User: The target is the putative protein adenylyltransferase MJ1379.

Target sequence: MKTLSEIKEILRKHKKILKDKYKVKSIALFGSYARGEQTEESDIDIMVEFDENNYPSFSEYLELIEYLEKILGLKVDLITKKSIHNPYVKKSIEEDLIYV

Starting nanobody, numbered sequentially: QVQLVESGGGLVQPGGSLRLSCAASGFPSGFFSSNTMGWFRQAPGQGLEAVAAIIGSDDETYYADSVKGRFTISRDNSKNTLYLQMNSLRAEDTAVYYCAATEGLRLPTARRADYWGQGTLVTVSS

Computed backbone of the complex, before any changes:
Amino acid sequence: MKTLSEIKEILRKHKKILKDKYKVKSIALFGSYARGEQTEESDIDIMVEFDENNYPSFSEYLELIEYLEKILGLKVDLITKKSIHNPYVKKSIEEDLIYV
Amino acid sequence: QVQLVESGGGLVQPGGSLRLSCAASGFPSGFFSSNTMGWFRQAPGQGLEAVAAIIGSDDETYYADSVKGRFTISRDNSKNTLYLQMNSLRAEDTAVYYCAATEGLRLPTARRADYWGQGTLVTVSS
């Protein structure tokens, strides 16, 4: 089971590819991995932000999920920062956020 | 019980238009506007292809490159209905079109969608 520190290091090493190929402006962890409550079966919760003028296609977004799963060796639940509208959900996620 | 039902498919000539609808029922109040929905299609002998998705709000949409500029995804939260407006149709758009939904803000994928419709056939032929 990977630790938060190991996950952050992997993401840092790949940050240029995430930006250049997958249009990721920023990337953060939240959920059980960010809280240290993960199990062997936990998916990793990742929030990304894209540039407002440089959004990926649907296939590029799906490739991003596959790429993250490949480099982390974990199932990834990916959300976008723009998608968070509910103030209670937003507050809950923001309390856990760890930017890489 | 949650259900997604597609309609609006049919036979159309190249260059024509169709509007697909996906009626959703059995969802908790507010589900439709708070979740992610999308359209997938399967041509004969092919796997599922992601066509379009809408996340949370109507201004966060994603399209396959092959349909960008021709197809528009939208929804009417008051009617719990997802739409796909398909313009400038081509023979390559011939497929069964499926509506899909995922709880939360995750995009549906061919491997991970919580709800699927039964599909509606679109045939583009002269």
């Amino acid at each position: 089971m990977k630790t938060l520190s190991e996950i952050k290091e992997i993401l840092r090493k790949h940050k240029k590819i995430l930006k250049d190929k997958y249009k990721v402006k920023s990337i953060a962890l939240f959920g059980s991995y960010a809280r240290g409550e993960q199990t062997e079966e936990s998916d990793i919760d990742i929030m990304v932000e894209f540039d407002e003028n440089n959004y990926p296609s649907f296939s590029e977004y799906l490739e991003l999920i596959e790429y993250l799963e490949k480099i982390l060796g974990l199932k990834v639940d990916l959300i976008t920062k723009k998608s968070i509208h509910n103030p209670y959900v937003k507050k809950s996620i923001e309390e856990d956020l760890i930017y890489v | 019980q949650v259900q997604l039902v597609e309609s609006g498919g049919g036979l159309v000539q190249p260059g024509g238009s169709l509007r697909l609808s996906c009626a959703a029922s059995g969802f908790p109040s507010g589900f439709f506007s708070s979740n992610t929905m999308g359209w997938f299609r399967q041509a004969p002998g092919q796997g599922l292809e992601a066509v379009a998705a809408i996340i949370g709000s109507d201004d966060e949409t994603y399209y396959a490159d092959s349909v960008k500029g021709r197809f528009t995804i939208s929804r009417d939260n008051s009617k719990n209905t997802l739409y796909l407006q398909m313009n400038s149709l081509r023979a390559e758009d011939t497929a069964v079109y499926y509506c899909a939904a995922t709880e939360g803000l995750r995009l549906p994928t061919a491997r991970r969608a919580d709800y699927w419709g039964q599909g509606t056939l679109v045939t583009v032929s002269s």

Expert: Every structure and binding outcome discussed here is a computational prediction, not a measurement.

User: What happens on mutating binder leucine 107 to glutamine?

Expert: Leu107, in CDR3, rests against the target's Phe58 and Tyr61. The mutation is a predicted loss, so the starting design remains the parent. The mutant has no reliable modelled placement, but a long polar side chain may be hard to accommodate beside those rings.

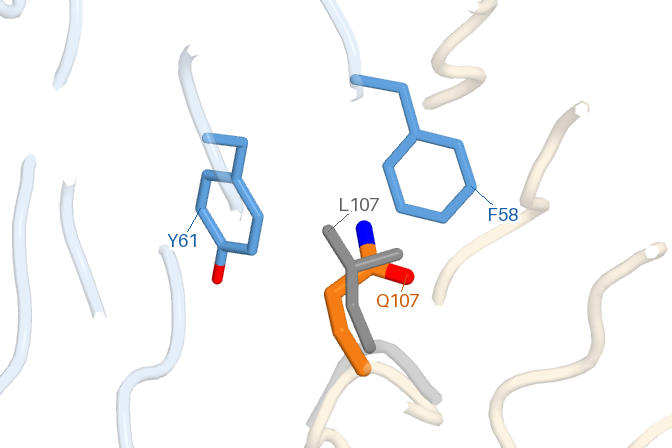
Leucine 107 to glutamine, with the old side chain gray, the new one orange, and target Phe58 and Tyr61 blue. In every panel, a dashed line is a polar contact in that particular model; the discussion ignores those that don't recur across predictions.

User: What about tyrosine 62 to threonine together with leucine 107 to isoleucine?

Expert: The binder's Tyr62, in CDR2, touches target Tyr55, Pro56, Phe58 and Tyr61, sharing the latter two with Leu107. This pair is predicted to diminish binding and is dropped. The complex is too uncertain to read. Both replacements branch close to the backbone, which might hinder packing, but neither can be blamed individually.

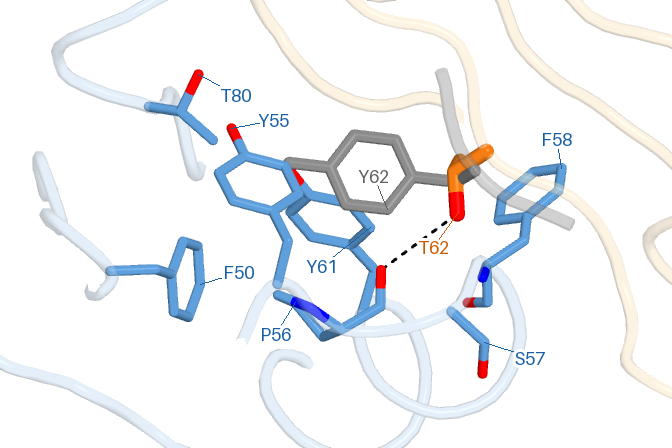
Tyrosine 62 to threonine, near target Tyr55, Pro56, Phe58 and Tyr61.

User: And leucine 105 to asparagine?

Expert: Leu105 of CDR3 lies against target Ile79, Ser83 and Ile84. Asparagine brings a predicted loss, so leucine stays. No dependable arrangement emerges, though a small polar amide is probably a poor partner for two greasy isoleucines.

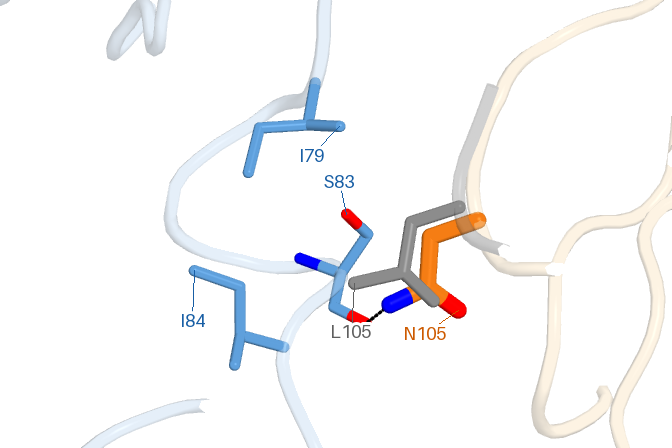
Leucine 105 to asparagine, with target Ile79, Ser83 and Ile84.

User: How does glutamate 60 to valine fare?

Expert: Glu60, in CDR2, hydrogen bonds to target Thr80 and the backbone of Ser83, while leaning on Thr80 and Lys82. Valine is predicted to diminish binding and is set aside. Its contacts cannot be assigned with confidence, but its side chain cannot form hydrogen bonds, which plausibly accounts for the cost.

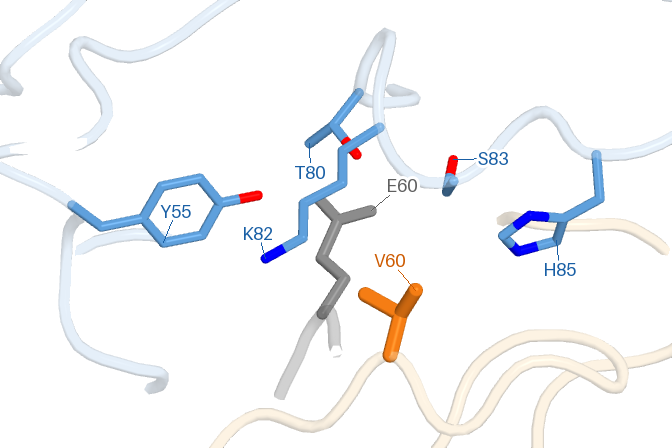
Glutamate 60 to valine, near target Thr80, Lys82 and Ser83.

User: What does leucine 107 to arginine do?

Expert: The parent's Leu107 still meets target Phe58 and Tyr61. The result is a predicted loss, leaving the parent unchanged. Where this mutant would sit is unclear. Like glutamine, arginine may bring too long and polar a side chain into an aromatic patch.

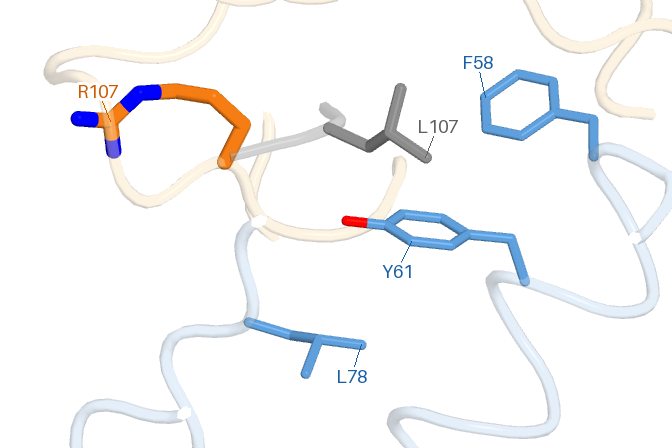
Leucine 107 to arginine, with target Phe58, Tyr61 and Leu78.

User: What about tyrosine 62 to leucine with arginine 111 to serine?

Expert: Binder Tyr62 touches target Tyr55, Pro56, Phe58 and Tyr61, whereas Arg111, in CDR3, has no lasting contact. Together the mutations give a predicted gain, and this mutant becomes the parent. Binder Leu62 keeps the three aromatic partners but lets go of Pro56, and Glu60 gains a hydrogen bond to target Tyr55. A smaller hydrophobic residue may leave room for that bond, although the two mutations' contributions cannot be separated.

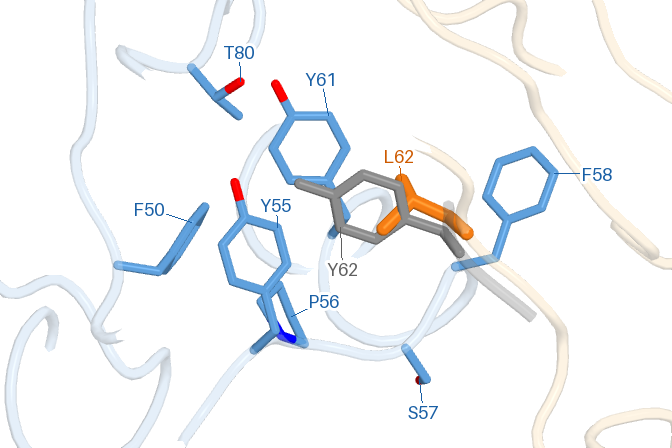
Tyrosine 62 to leucine, near target Tyr55, Pro56, Phe58 and Tyr61.

User: And threonine 36 to serine?

Expert: Thr36, in CDR1, makes no consistent contact with the target. Serine is predicted to boost binding and is carried forward. It also stays off the target, but binder Ile55 now reaches target Tyr61. Removing a methyl group may let nearby binder residues settle differently, an indirect effect.

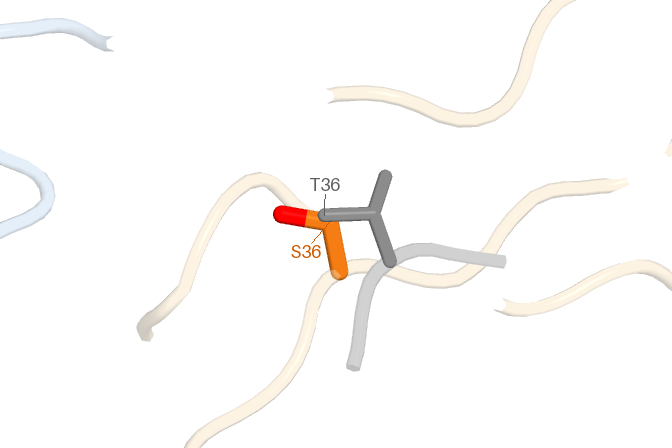
Threonine 36 to serine, with no target residue close enough to draw.

User: What comes of glutamate 60 to isoleucine?

Expert: The parent's Glu60 now hydrogen bonds to target Tyr55, Thr80 and the Ser83 backbone, and also touches Lys82. Isoleucine produces a predicted loss and is not kept. It lies against Tyr55, Lys82 and Ser83 without any of those bonds, suggesting that nonpolar contact cannot replace the carboxylate's interactions.

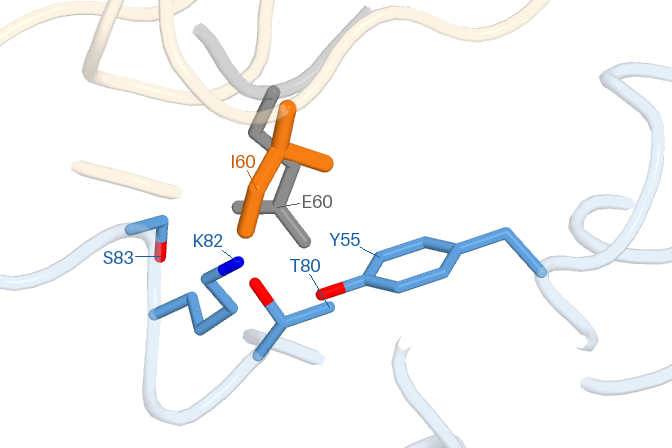
Glutamate 60 to isoleucine, with target Tyr55, Thr80, Lys82 and Ser83.

User: How about aspartate 59 to serine?

Expert: Asp59, in CDR2, uses its backbone to hydrogen bond with target Lys82. The mutation is predicted to diminish binding, so aspartate remains. Binder Ser59 and Ser57 both bond to target His85, but the Lys82 bond disappears, as does the link from Glu60 to the target's Ser83 backbone. The loop seems to trade its original attachments for less useful ones.

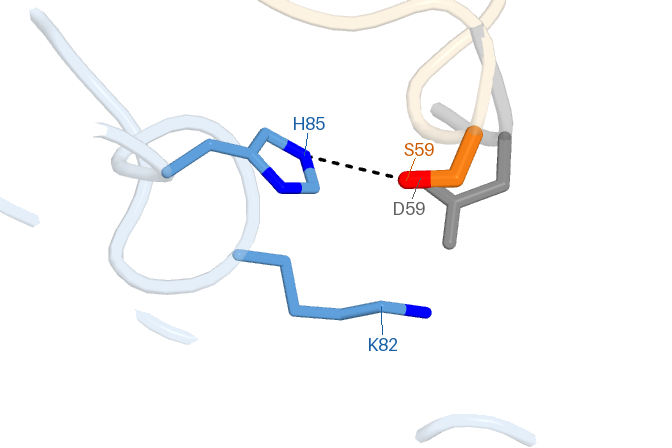
Aspartate 59 to serine, with target Lys82 and His85.

User: And glutamate 60 to methionine?

Expert: Binder Glu60 holds its hydrogen bonds to target Tyr55, Thr80 and Ser83, alongside Lys82. This mutant shows a predicted loss, and glutamate stays. Methionine touches the same three bonding partners, and binder Leu107 picks up target Leu62, yet the hydrogen bonds are gone. With valine and isoleucine, this points to a need for good hydrogen bond acceptors here.

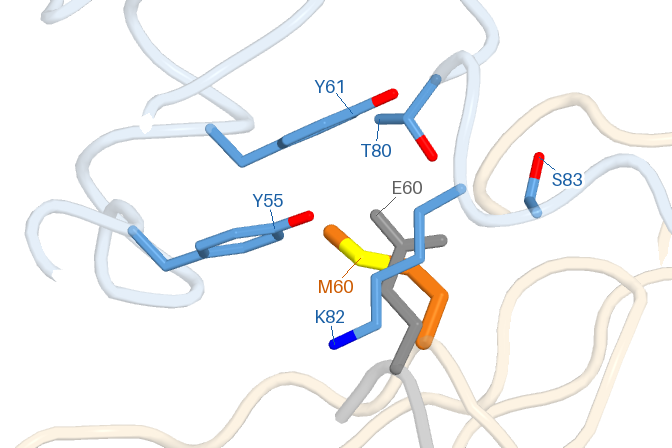
Glutamate 60 to methionine, near target Tyr55, Thr80, Lys82 and Ser83.

User: What happens with leucine 107 to serine?

Expert: Binder Leu107 sits against target Phe58 and Tyr61. Serine yields a predicted gain and joins the parent. It touches only Tyr61, and binder Ile55 loses its own contact with that ring, so the contacts do not explain the improvement. Perhaps compactness matters here, allowing a short polar residue where glutamine and arginine fit poorly, though those were made in an earlier parent.

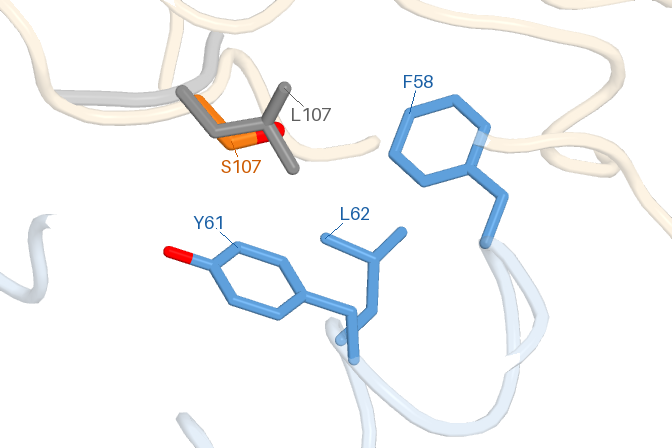
Leucine 107 to serine, with target Phe58, Tyr61 and Leu62.

User: What about leucine 62 to tyrosine with proline 108 to valine?

Expert: Binder Leu62 contacts target Tyr55, Phe58 and Tyr61, while Pro108, in CDR3, only grazes the target's Phe58 and Leu62. The predicted loss is large, and neither mutation is kept. The mutant has no trustworthy placement. Losing proline may loosen CDR3, and tyrosine may crowd its neighbors, but the pair does not reveal which matters more.

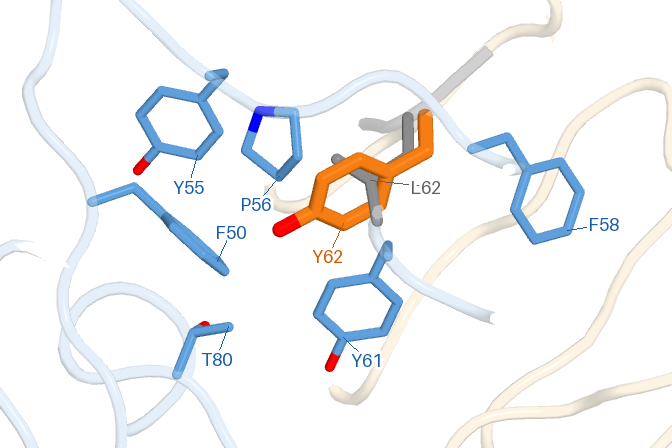
Leucine 62 to tyrosine, near target Tyr55, Pro56, Phe58 and Tyr61.

User: How does isoleucine 55 to leucine fare?

Expert: Ile55, in CDR2, makes only glancing contact with target Thr80 and Ser83. Leucine is predicted to boost binding, making this mutant the parent. Binder Leu55 settles against target Tyr61. Moving the branch point farther from the backbone probably lets an equally large side chain reach the ring.

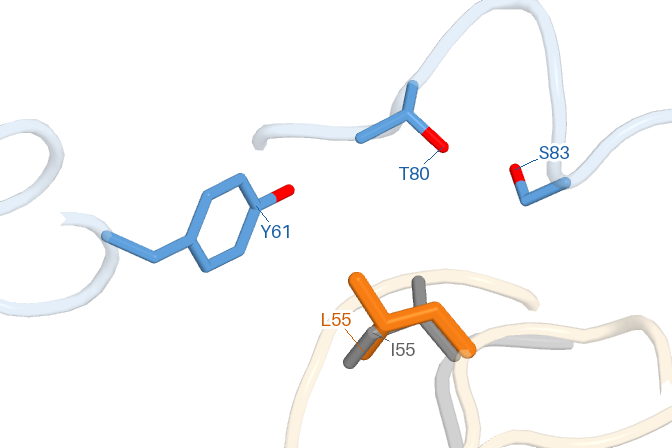
Isoleucine 55 to leucine, with target Tyr61, Thr80 and Ser83.

User: And serine 34 to glutamine?

Expert: Ser34, in CDR1, has no persistent partner on the target. Predicted binding is essentially unchanged, so the parent keeps serine. Glutamine finds no steady partner either, which likely explains why its extra length matters little.

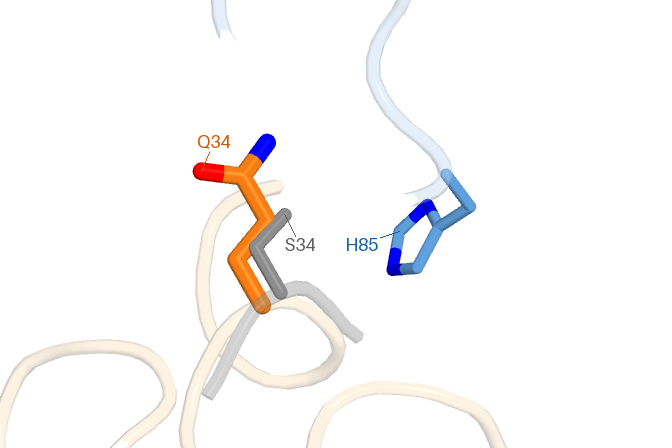
Serine 34 to glutamine, with target His85.

User: What does serine 107 to tryptophan do?

Expert: The parent's Ser107 touches only target Tyr61. Tryptophan is a predicted loss, so serine stays. The new ring covers target Phe58, Tyr61 and Leu62. Binder Ser57 gains packing and a backbone hydrogen bond with target Ser83, and Glu60 forms a salt bridge to target Lys82. However, Glu60 loses its bond to the Ser83 backbone, binder Thr109 leaves target Leu62, and binder Arg112 loses its salt bridge to target Asp43. The bulk appears to shift the interface, costing more than the added contacts return.

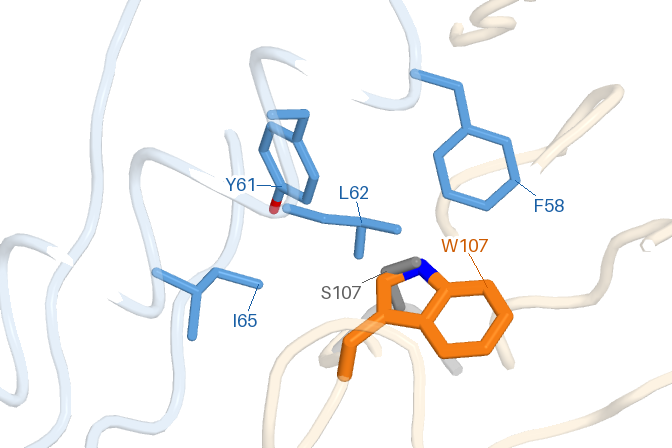
Serine 107 to tryptophan, with target Phe58, Tyr61, Leu62 and Ile65.

User: How about serine 57 to aspartate?

Expert: The binder's Ser57, in CDR2, brushes target Lys82, Ser83 and His85. The prediction is roughly neutral, and the mutation is not adopted. Aspartate rests against His85 but makes no salt bridge to Lys82, so its charge apparently adds little.

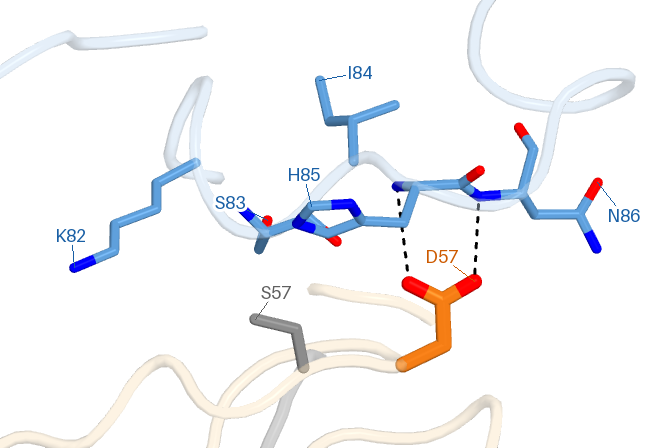
Serine 57 to aspartate, near target Lys82, Ser83 and His85.

User: Which design is best overall?

Expert: It is the current parent, which combines threonine 36 to serine, isoleucine 55 to leucine, tyrosine 62 to leucine, leucine 107 to serine and arginine 111 to serine. It shows a large predicted gain over the start, with a confidently modelled interface.

Its sequence: QVQLVESGGGLVQPGGSLRLSCAASGFPSGFFSSNSMGWFRQAPGQGLEAVAAILGSDDETLYADSVKGRFTISRDNSKNTLYLQMNSLRAEDTAVYYCAATEGLRSPTASRADYWGQGTLVTVSS

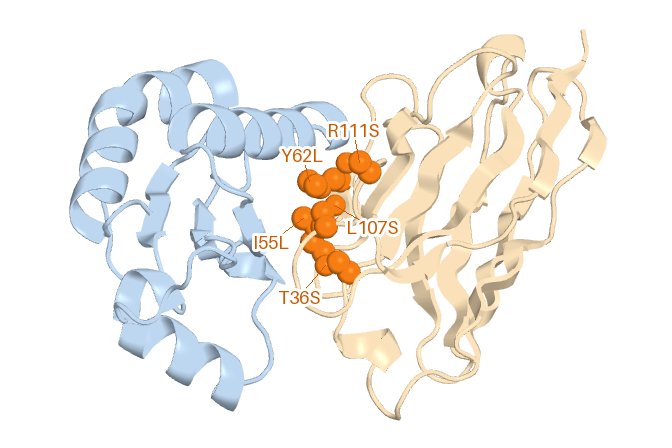
The whole final complex, with the target pale blue, the binder pale orange, and side chains that differ from the start as orange spheres.

User: What does this target want from a binder?

Expert: The predictions favor modestly sized hydrophobic residues around the target's aromatic patch. Binder Leu62 meets target Tyr55, Phe58 and Tyr61, and binder Leu55 adds to the cover on Tyr61. Framework residues Phe40, Ala50 and Tyr63, with Ala53 of CDR2, also engage target Phe58, Tyr63 through a backbone hydrogen bond. At binder position 107, compact serine is preferred, and away from the interface Ser36 seems to help indirectly.

They also favor keeping binder Glu60 for its hydrogen bonds to target Tyr55, Thr80 and Ser83, with Asp59 beside it, and a hydrophobic Leu105 against target Ile79 and Ile84. Binder Arg106 pairs with target Asp77, and Arg112 with target Asp43, Glu69 and Asp77, although no mutant tests these salt bridges.

The predictions argue against nonpolar replacements at binder position 60, serine at 59, asparagine at 105, long or bulky residues at 107, and restoring Tyr62 while replacing Pro108 with valine. Extra contacts offer no predicted benefit here when they come at the expense of Glu60's hydrogen bonds.